# Mutants of a nanobody against MPN domain-containing protein

The target was MPN domain-containing protein: MVQMKQEFIEEMVAHAKADLPNECCGILAGPDGKVMKVYRMSNVEASPFRFVMDPGELVQIDTEAGENGWELLAIYHSHTRSEAYPSDTDVRIAGGTAGLWPDVRYVLVSLMDMDDPSVRIFDITNDVVTEEPLEVV

The starting nanobody, numbered sequentially rather than by an antibody scheme, was: QVQLQESGGGLVQAGGSLRLSCAASGYTFNILFMGWYRQAPGKEREFVAAILGEVSTRYADSVKGRFTISRDNAKNTVYLQMNSLKPEDTAVYYCAANKLVRYEFVLYWGQGTQVTVSS

This is the structural model for those sequences.
């Protein structure tokens, strides 16, 4: 269960808006399921239709989180014109790092309604998508 | 594009140790991790351990505390030290590199090395 203060939701939404027209991506990290930091990442695809994380940035983030005693809690990305639900491509991306972060969650930020962005969180295990409640603390 | 060569497998008695090596060559850009998977007869290939960068490591629950992954960047080689071996560790062990290709992370595989743990 990933728990976060509202300020972290706002940070992800701000990142998503800042990267328009492209999808943004990043990492939520912290101890014991509690988000302590949002790491903005470069979308190396630079695309409004999909995201691709930079492996070098991901390694750097994983190392820094480990030095703080934190885990990677979630990977987030934005959808610029569609709902906050994982696409087939998103499910494949989740499967591409099989075994590394078995407990990591997937957060989607939808900017389909710019005045009321949607943020939803999912477990994606063995290609099965399960939505979880987003716990704001 | 990346070539992986394993060594160090063999026959060992339960409670014993082995050290696997994997040398990587070719185009090693955009690698997220290097690591080890294994496949026992009649089972699917499963994750064992990985190292990201130089020091960040991950392990399957079944091997935590018994196996240690490490890397020698000067030799471009990844090692798996396997201690307190059990018969259920018997498998073909594959070195793997997870590399970004276009917009997907793809696993590249070595040829595999047999590890057999006898009672």
């Amino acid at each position: 269960m990933v728990q976060m203060k509202q300020e972290f939701i706002e940070e992800m939404v701000a990142h998503a808006k800042a990267d328009l027209p492209n999808e943004c991506c990043g990492i939520l990290a912290g101890p014991d399921g509690k988000v302590m930091k949002v790491y903005r990442m470069s979308n190396v695809e630079a695309s409004p239709f999909r995201f691709v994380m930079d492996p070098g940035e991901l390694v750097q983030i994983d190392t820094e989180a480990g030095e703080n005693g934190w885990e990677l809690l979630a990977i987030y990305h934005s959808h610029t014109r569609s709902e906050a639900y994982p696409s087939d491509t998103d499910v494949r991306i989740a499967g591409g790092t099989a075994g590394l972060w078995p407990d990591v969650r997937y957060v989607l930020v939808s900017l389909m309604d710019m005045d009321d962005p949607s943020v939803r969180i999912f477990d994606i295990t063995n290609d099965v998508v399960t939505e979880e409640p987003l716990e704001v603390v | 594009q990346v070539q992986l060569q394993e060594s160090g497998g063999g026959l060992v008695q339960a409670g014993g140790s082995l050290r696997l090596s994997c040398a990587a060559s070719g185009y090693t850009f955009n690698i997220l991790f290097m690591g080890w998977y294994r496949q026992a007869p009649g089972k699917e290939r499963e994750f064992v351990a990985a190292i990201l960068g130089e020091v960040s490591t991950r392990y399957a629950d079944s091997v935590k505390g018994r196996f240690t992954i490490s890397r020698d960047n000067a030799k471009n080689t990844v090692y798996l030290q396997m201690n307190s071996l059990k018969p259920e560790d018997t498998a073909v062990y594959y070195c793997a590199a997870n590399k970004l290709v276009r917009y997907e992370f793809v696993l590249y595989w070595g040829q595999g090395t047999q590890v057999t743990v006898s009672s």

All structures and effects on binding described here were computed predictions, with nothing measured in the lab.

1. The first mutant combined L52W and R58W in the nanobody's CDR2. L52 had rested against target L100 and W101, while R58 formed a salt bridge with target D62 and touched target L100. Predicted affinity was far lower, and the swaps were dropped. No reliable binding pose emerged. The bulky tryptophans or the missing salt bridge could have been responsible, but neither swap was tested alone.

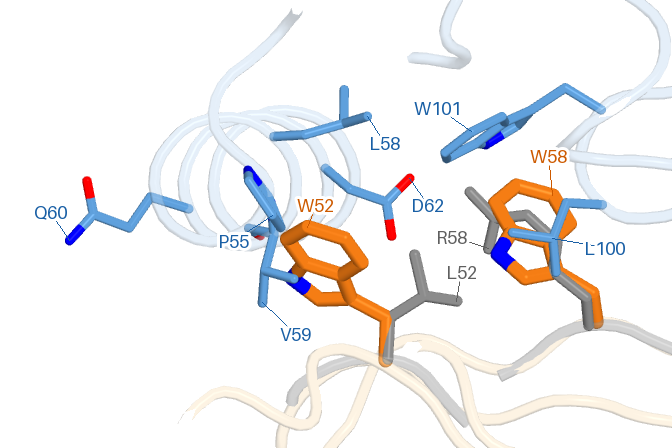
L52W and R58W laid onto the earlier pose near target D62, L100 and W101, with old side chains gray, new ones orange and target residues blue. These views use one predicted model apiece and draw its polar contacts as dashes; the description keeps to bonds found in a majority of the models.

2. S56K replaced a CDR2 serine that hydrogen-bonded to target D62. The result was a large predicted loss against the starting design, and the nanobody could not be placed with confidence. Although lysine complements aspartate in charge, this spot probably needed serine's short reach.

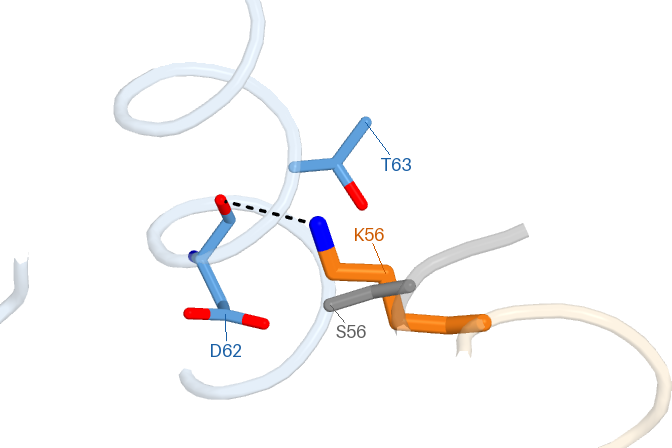
S56K beside target D62 and T63.

3. Next came N30S in CDR1 with R58P. Nanobody N30 only grazed target P55, whereas R58 engaged target D62 and L100. Predicted affinity fell far below that of the start, with no dependable pose. Proline cannot form the salt bridge and may have distorted the backbone, though a role for N30S could not be excluded.

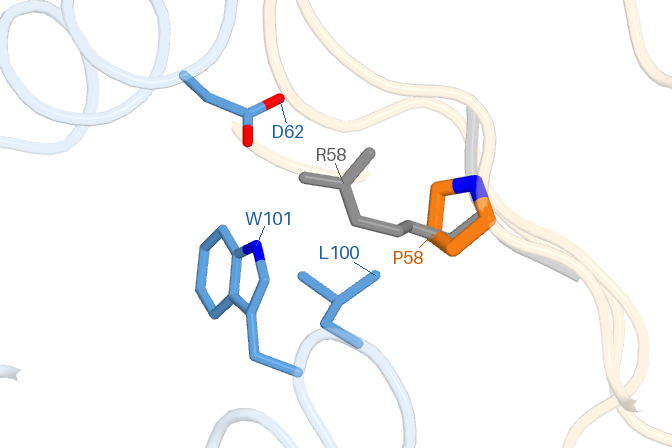
R58P laid onto the earlier pose, with target D62, L100 and W101.

4. Y103G removed a CDR3 tyrosine that lay against target R50. It brought a large predicted loss and was not kept. The complex was too uncertain to interpret, but the starting pose may have relied on that ring for support.

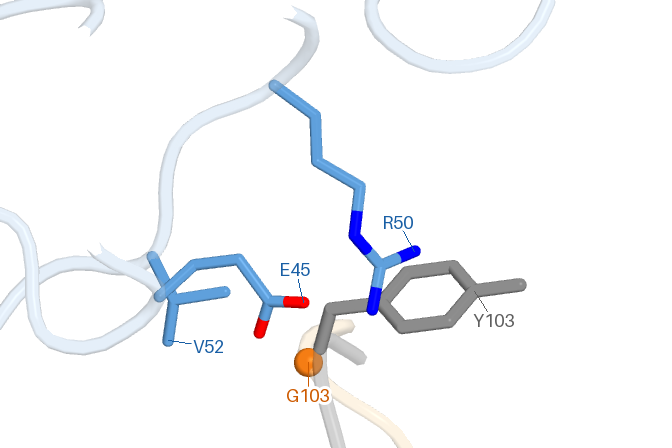
Y103G near target E45, R50 and V52.

5. L100W enlarged the nanobody's own L100, a CDR3 residue touching target V52 and P55. Predicted affinity was much lower, leaving the start as the best design so far. No convincing pose remained, perhaps because tryptophan was too large for this small hydrophobic patch.

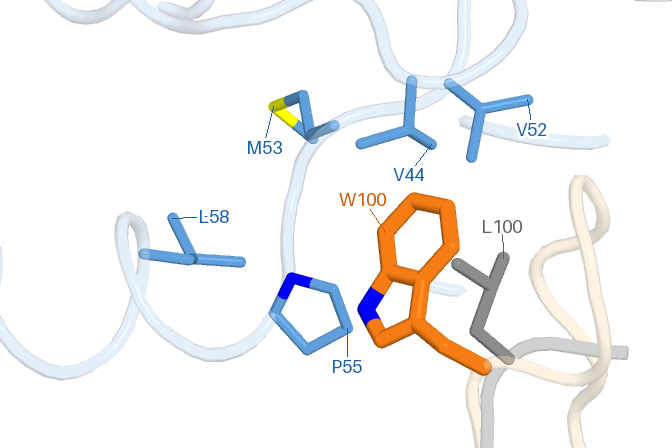
Nanobody L100W among target V44, V52, M53, P55 and L58.

6. V55H and T57K changed two CDR2 residues that had no consistent contact with the target. The pair gave a predicted gain and became the best design so far. H55 lay along a target helix at D62, T63 and G66, and its backbone hydrogen-bonded to D62, while K57 found no steady partner. The pose also shifted. Nanobody N30 reached target P55, F33 met target W101, and framework Y37 hydrogen-bonded to the backbone of target G99. In exchange, nanobody L32 left target L58 and W101, and L52 left target L100. The histidine's contacts offered a plausible explanation, but the gain belonged to both swaps together.

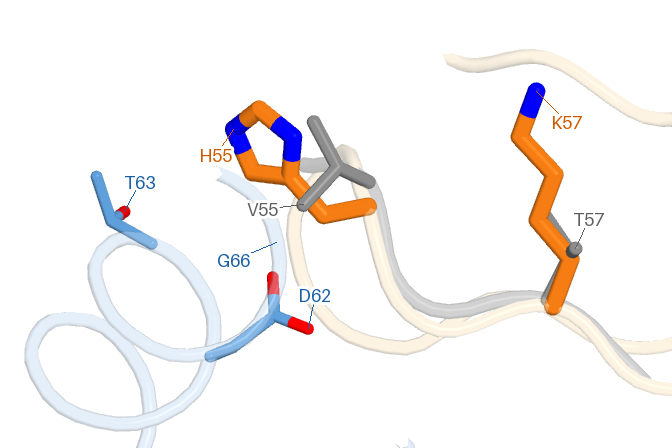
V55H and T57K, with the old nanobody laid onto the new pose beside target D62, T63 and G66.

7. N30D put a negative charge on the CDR1 residue now touching target P55. Predicted affinity was essentially unchanged, and the swap was not carried forward. D30 made no stable contact, and a backbone hydrogen bond from nanobody E54 to target D62 disappeared, suggesting that neither interaction contributed much.

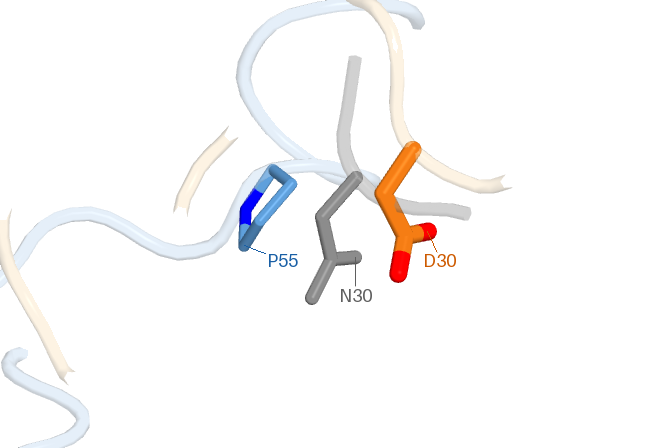
N30D next to target P55.

8. G53Y was paired with R58V in CDR2. G53 had only brushed target D62, while R58 now hydrogen-bonded to the backbone of target L72 and leaned on target W101. This mutant showed a predicted loss and was set aside. Y53 reached target V59, V58 touched target P102, and nanobody L100 picked up target V52. These contacts may not have made up for the arginine's, although losing the flexible glycine could also have mattered.

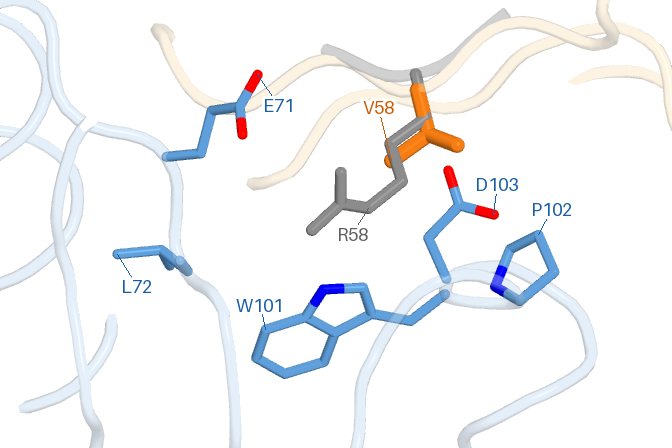
R58V with target L72, W101, P102 and D103.

9. Y103G was tried on the design carrying H55 and K57, where the tyrosine rested on target E45 and V52. Predicted affinity was higher, making this the best design so far. G103 itself only skimmed target R50 and V52, but the backbone of neighboring R102 gained a hydrogen bond to target R50, and E104 settled against target I93. Nanobody H55 lost touch with target G66, and the E54 backbone bond to target D62 went too. Glycine likely let the loop's other residues fit more closely. The contrast with mutant 4 suggested that this benefit depended on the shifted pose.

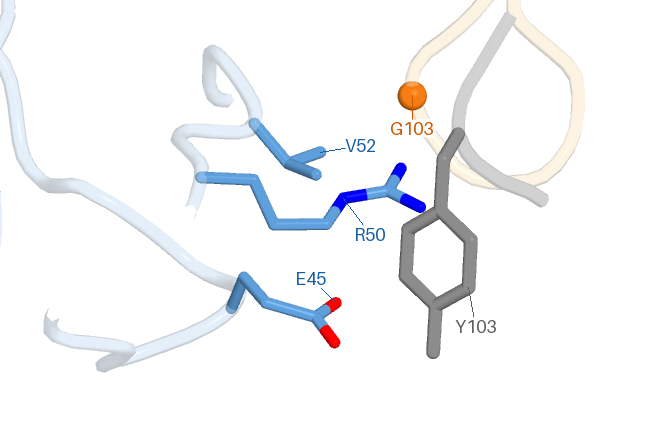
Y103G alongside target E45, R50 and V52.

10. R58Y replaced the CDR2 arginine, which at this stage contacted target W101 and formed a salt bridge with target D103. A large predicted gain made this mutant the best design so far. Y58 hydrogen-bonded to target W101 and lay against both W101 and P102. Nanobody H55 regained target G66 but lost its backbone bond to D62, and nanobody N98 lost its bond to the backbone of target G96. An aromatic ring with a hydroxyl apparently suited the tryptophan and proline of this target loop better than a flexible, charged side chain did.

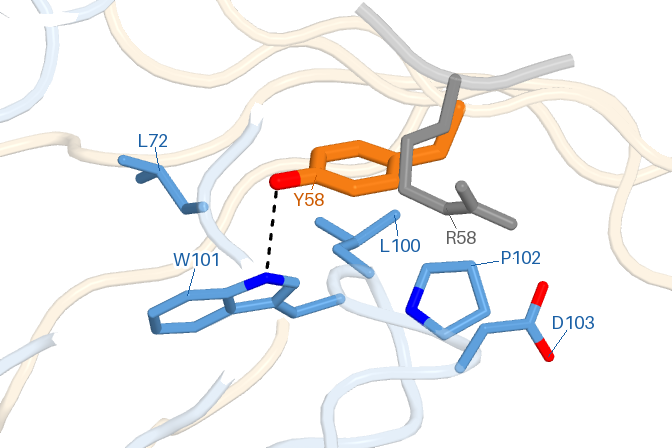
R58Y near target L100, W101, P102 and D103.

11. G103Y restored tyrosine in place of the CDR3 glycine, which sat lightly against target R50, V52 and I93. Predicted affinity dropped sharply, so glycine stayed. The ring contacted target V44, E45 and V52, and other additions included a salt bridge from nanobody E104 to target R50. However, the R102 backbone bond to target R50 vanished, as did the contacts of E104 with target I93 and F105 with target T97. The tyrosine seemed to win its own contacts at its neighbors' expense.

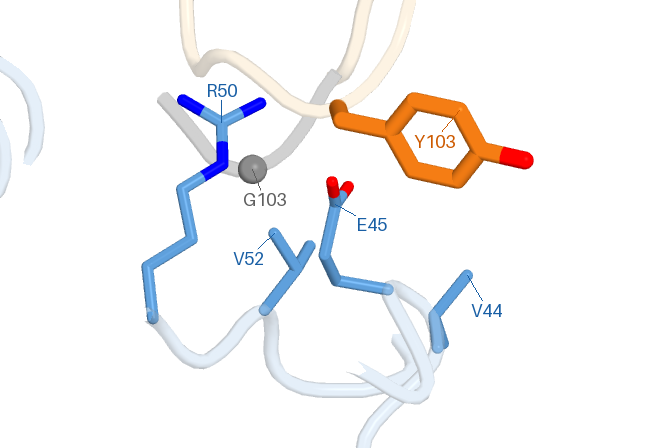
G103Y with target V44, E45, R50 and V52.

12. F105Y added a hydroxyl to the CDR3 phenylalanine nestled against target T97 and W101. The predicted loss was large, and the swap was discarded. Y105 kept target T97 and hydrogen-bonded to the backbone of target M53, but left W101. Despite some new contacts elsewhere, nanobody R102 and E104 again lost their holds on target R50 and I93. Accommodating the hydroxyl probably pulled the ring and its loop out of their favored arrangement.

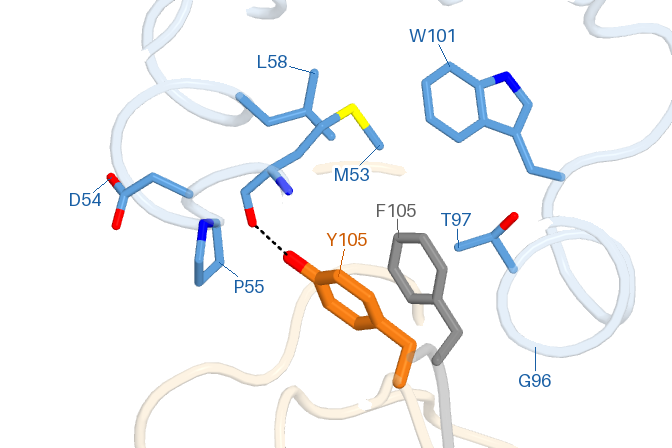
F105Y among target M53, P55, T97 and W101.

13. A96I and E104M came together in CDR3. A96 had touched target L100, and E104 had formed a salt bridge with target R92 while resting on I93. Predicted affinity was far lower than for the best design so far. I96 still met target L100 and M104 still met R92, but without the charge pairing. Nanobody F105 gained target G96, while Y37 lost target G99 and L107 lost target L100. The missing salt bridge, crowding by isoleucine, or both could have caused the loss.

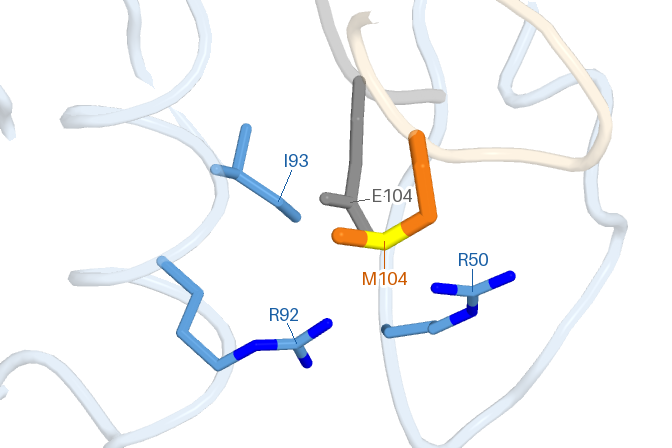
E104M beside target R50, R92 and I93.

14. G103N put a modest polar side chain where the CDR3 glycine had made glancing contact with target R50, V52 and I93. It produced a predicted loss and was not retained. N103 touched target V52, but the R102 backbone bond to target R50 and the E104 contact with target I93 were gone. Tyrosine had removed the same interactions, which suggested that in this pose the loop needed glycine's small size or backbone freedom.

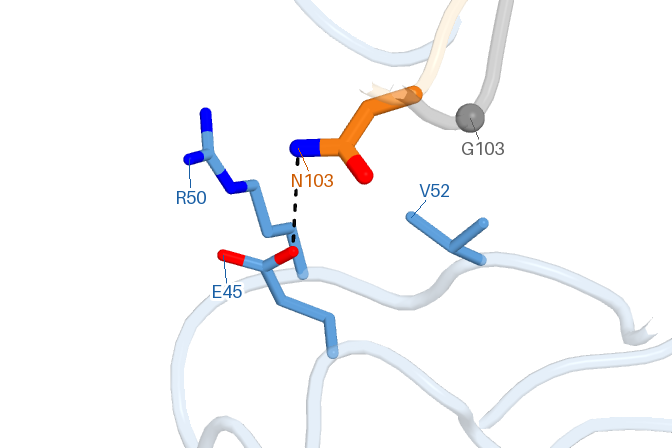
G103N near target E45, R50 and V52.

15. F33L exchanged the CDR1 ring lying against target L100 and W101 for a smaller aliphatic side chain. Predicted affinity was lower, so phenylalanine remained. L33 kept both partners, while nanobody Y37 gained target L100 and L52 gained target L72 and W101. The contacts did not explain the loss, though the ring may have filled the space better.

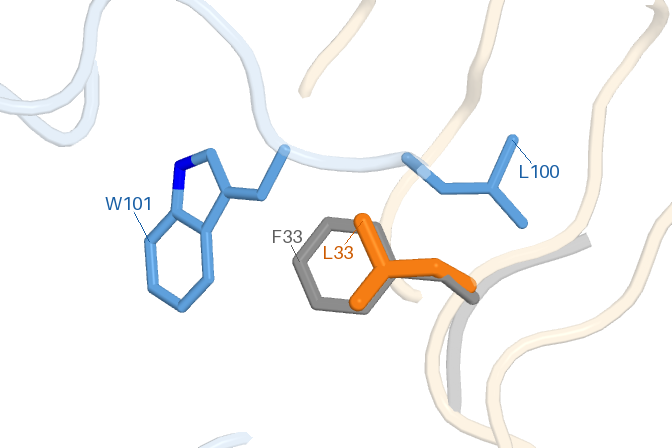
F33L against target L100 and W101.

16. Y58V in CDR2 was combined with E104Y in CDR3. Y58 had engaged target W101 and P102, and E104 had engaged target R92 and I93. The outcome was a large predicted loss, with no trustworthy pose to inspect. Removing the tyrosine's ring and hydrogen bond along with the glutamate's salt bridge was the likely cause, but their shares could not be separated.

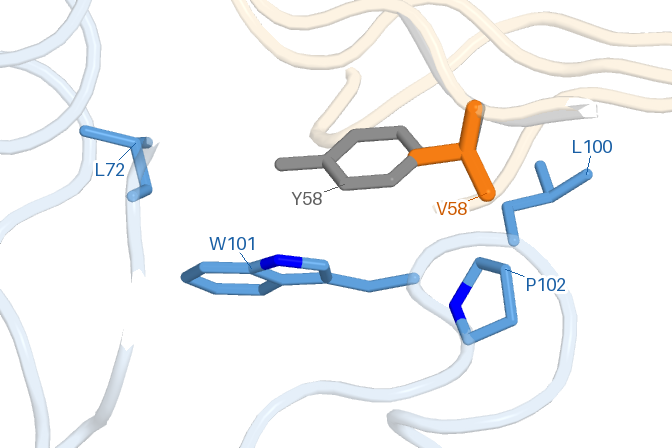
Y58V laid onto the earlier pose, with target L72, L100, W101 and P102.

The best design overall was mutant 10, carrying V55H, T57K, R58Y and Y103G. Its interface was confidently modelled, and its predicted affinity was far higher than that of the start.

Its sequence was: QVQLQESGGGLVQAGGSLRLSCAASGYTFNILFMGWYRQAPGKEREFVAAILGEHSKYYADSVKGRFTISRDNAKNTVYLQMNSLKPEDTAVYYCAANKLVRGEFVLYWGQGTQVTVSS

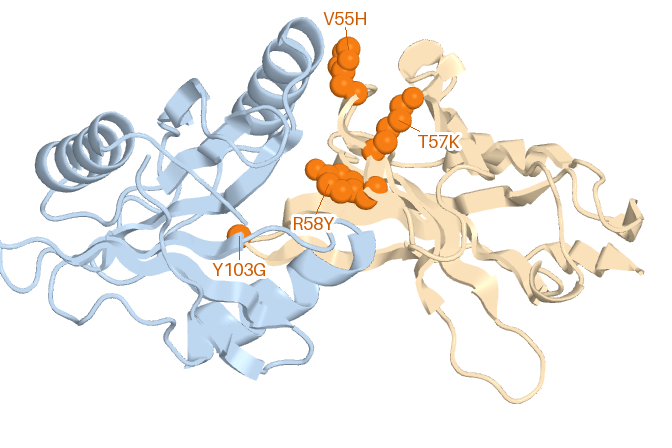
The whole final complex, with the target pale blue, the nanobody pale orange and side chains that differ from the start as orange spheres.

The predictions favored a binder that surrounded target L100, W101 and P102 with hydrophobic and aromatic side chains. Tyrosine at nanobody position 58 gave the clearest benefit, and phenylalanine was preferred to leucine at 33 and to tyrosine at 105. Nanobody F47, A50, A96, N98 and L107 also gathered around target L100, while Y37 bonded to the backbone of target G99.

Around that core, the predictions favored a short hydrogen-bonding serine at nanobody position 56 for target D62, and histidine at 55 along the same helix, tested only together with K57. In CDR3 they favored leucine at 100 against target P55, glutamate at 104 opposite target R92 and, once the pose had shifted, glycine at 103. The changes to avoid were lysine at 56, tryptophan at 100, a hydroxyl at 105 and, in the final pose, a side chain at 103. Valine, proline or tryptophan at 58 and an uncharged residue at 104 also accompanied predicted losses, although always alongside another swap.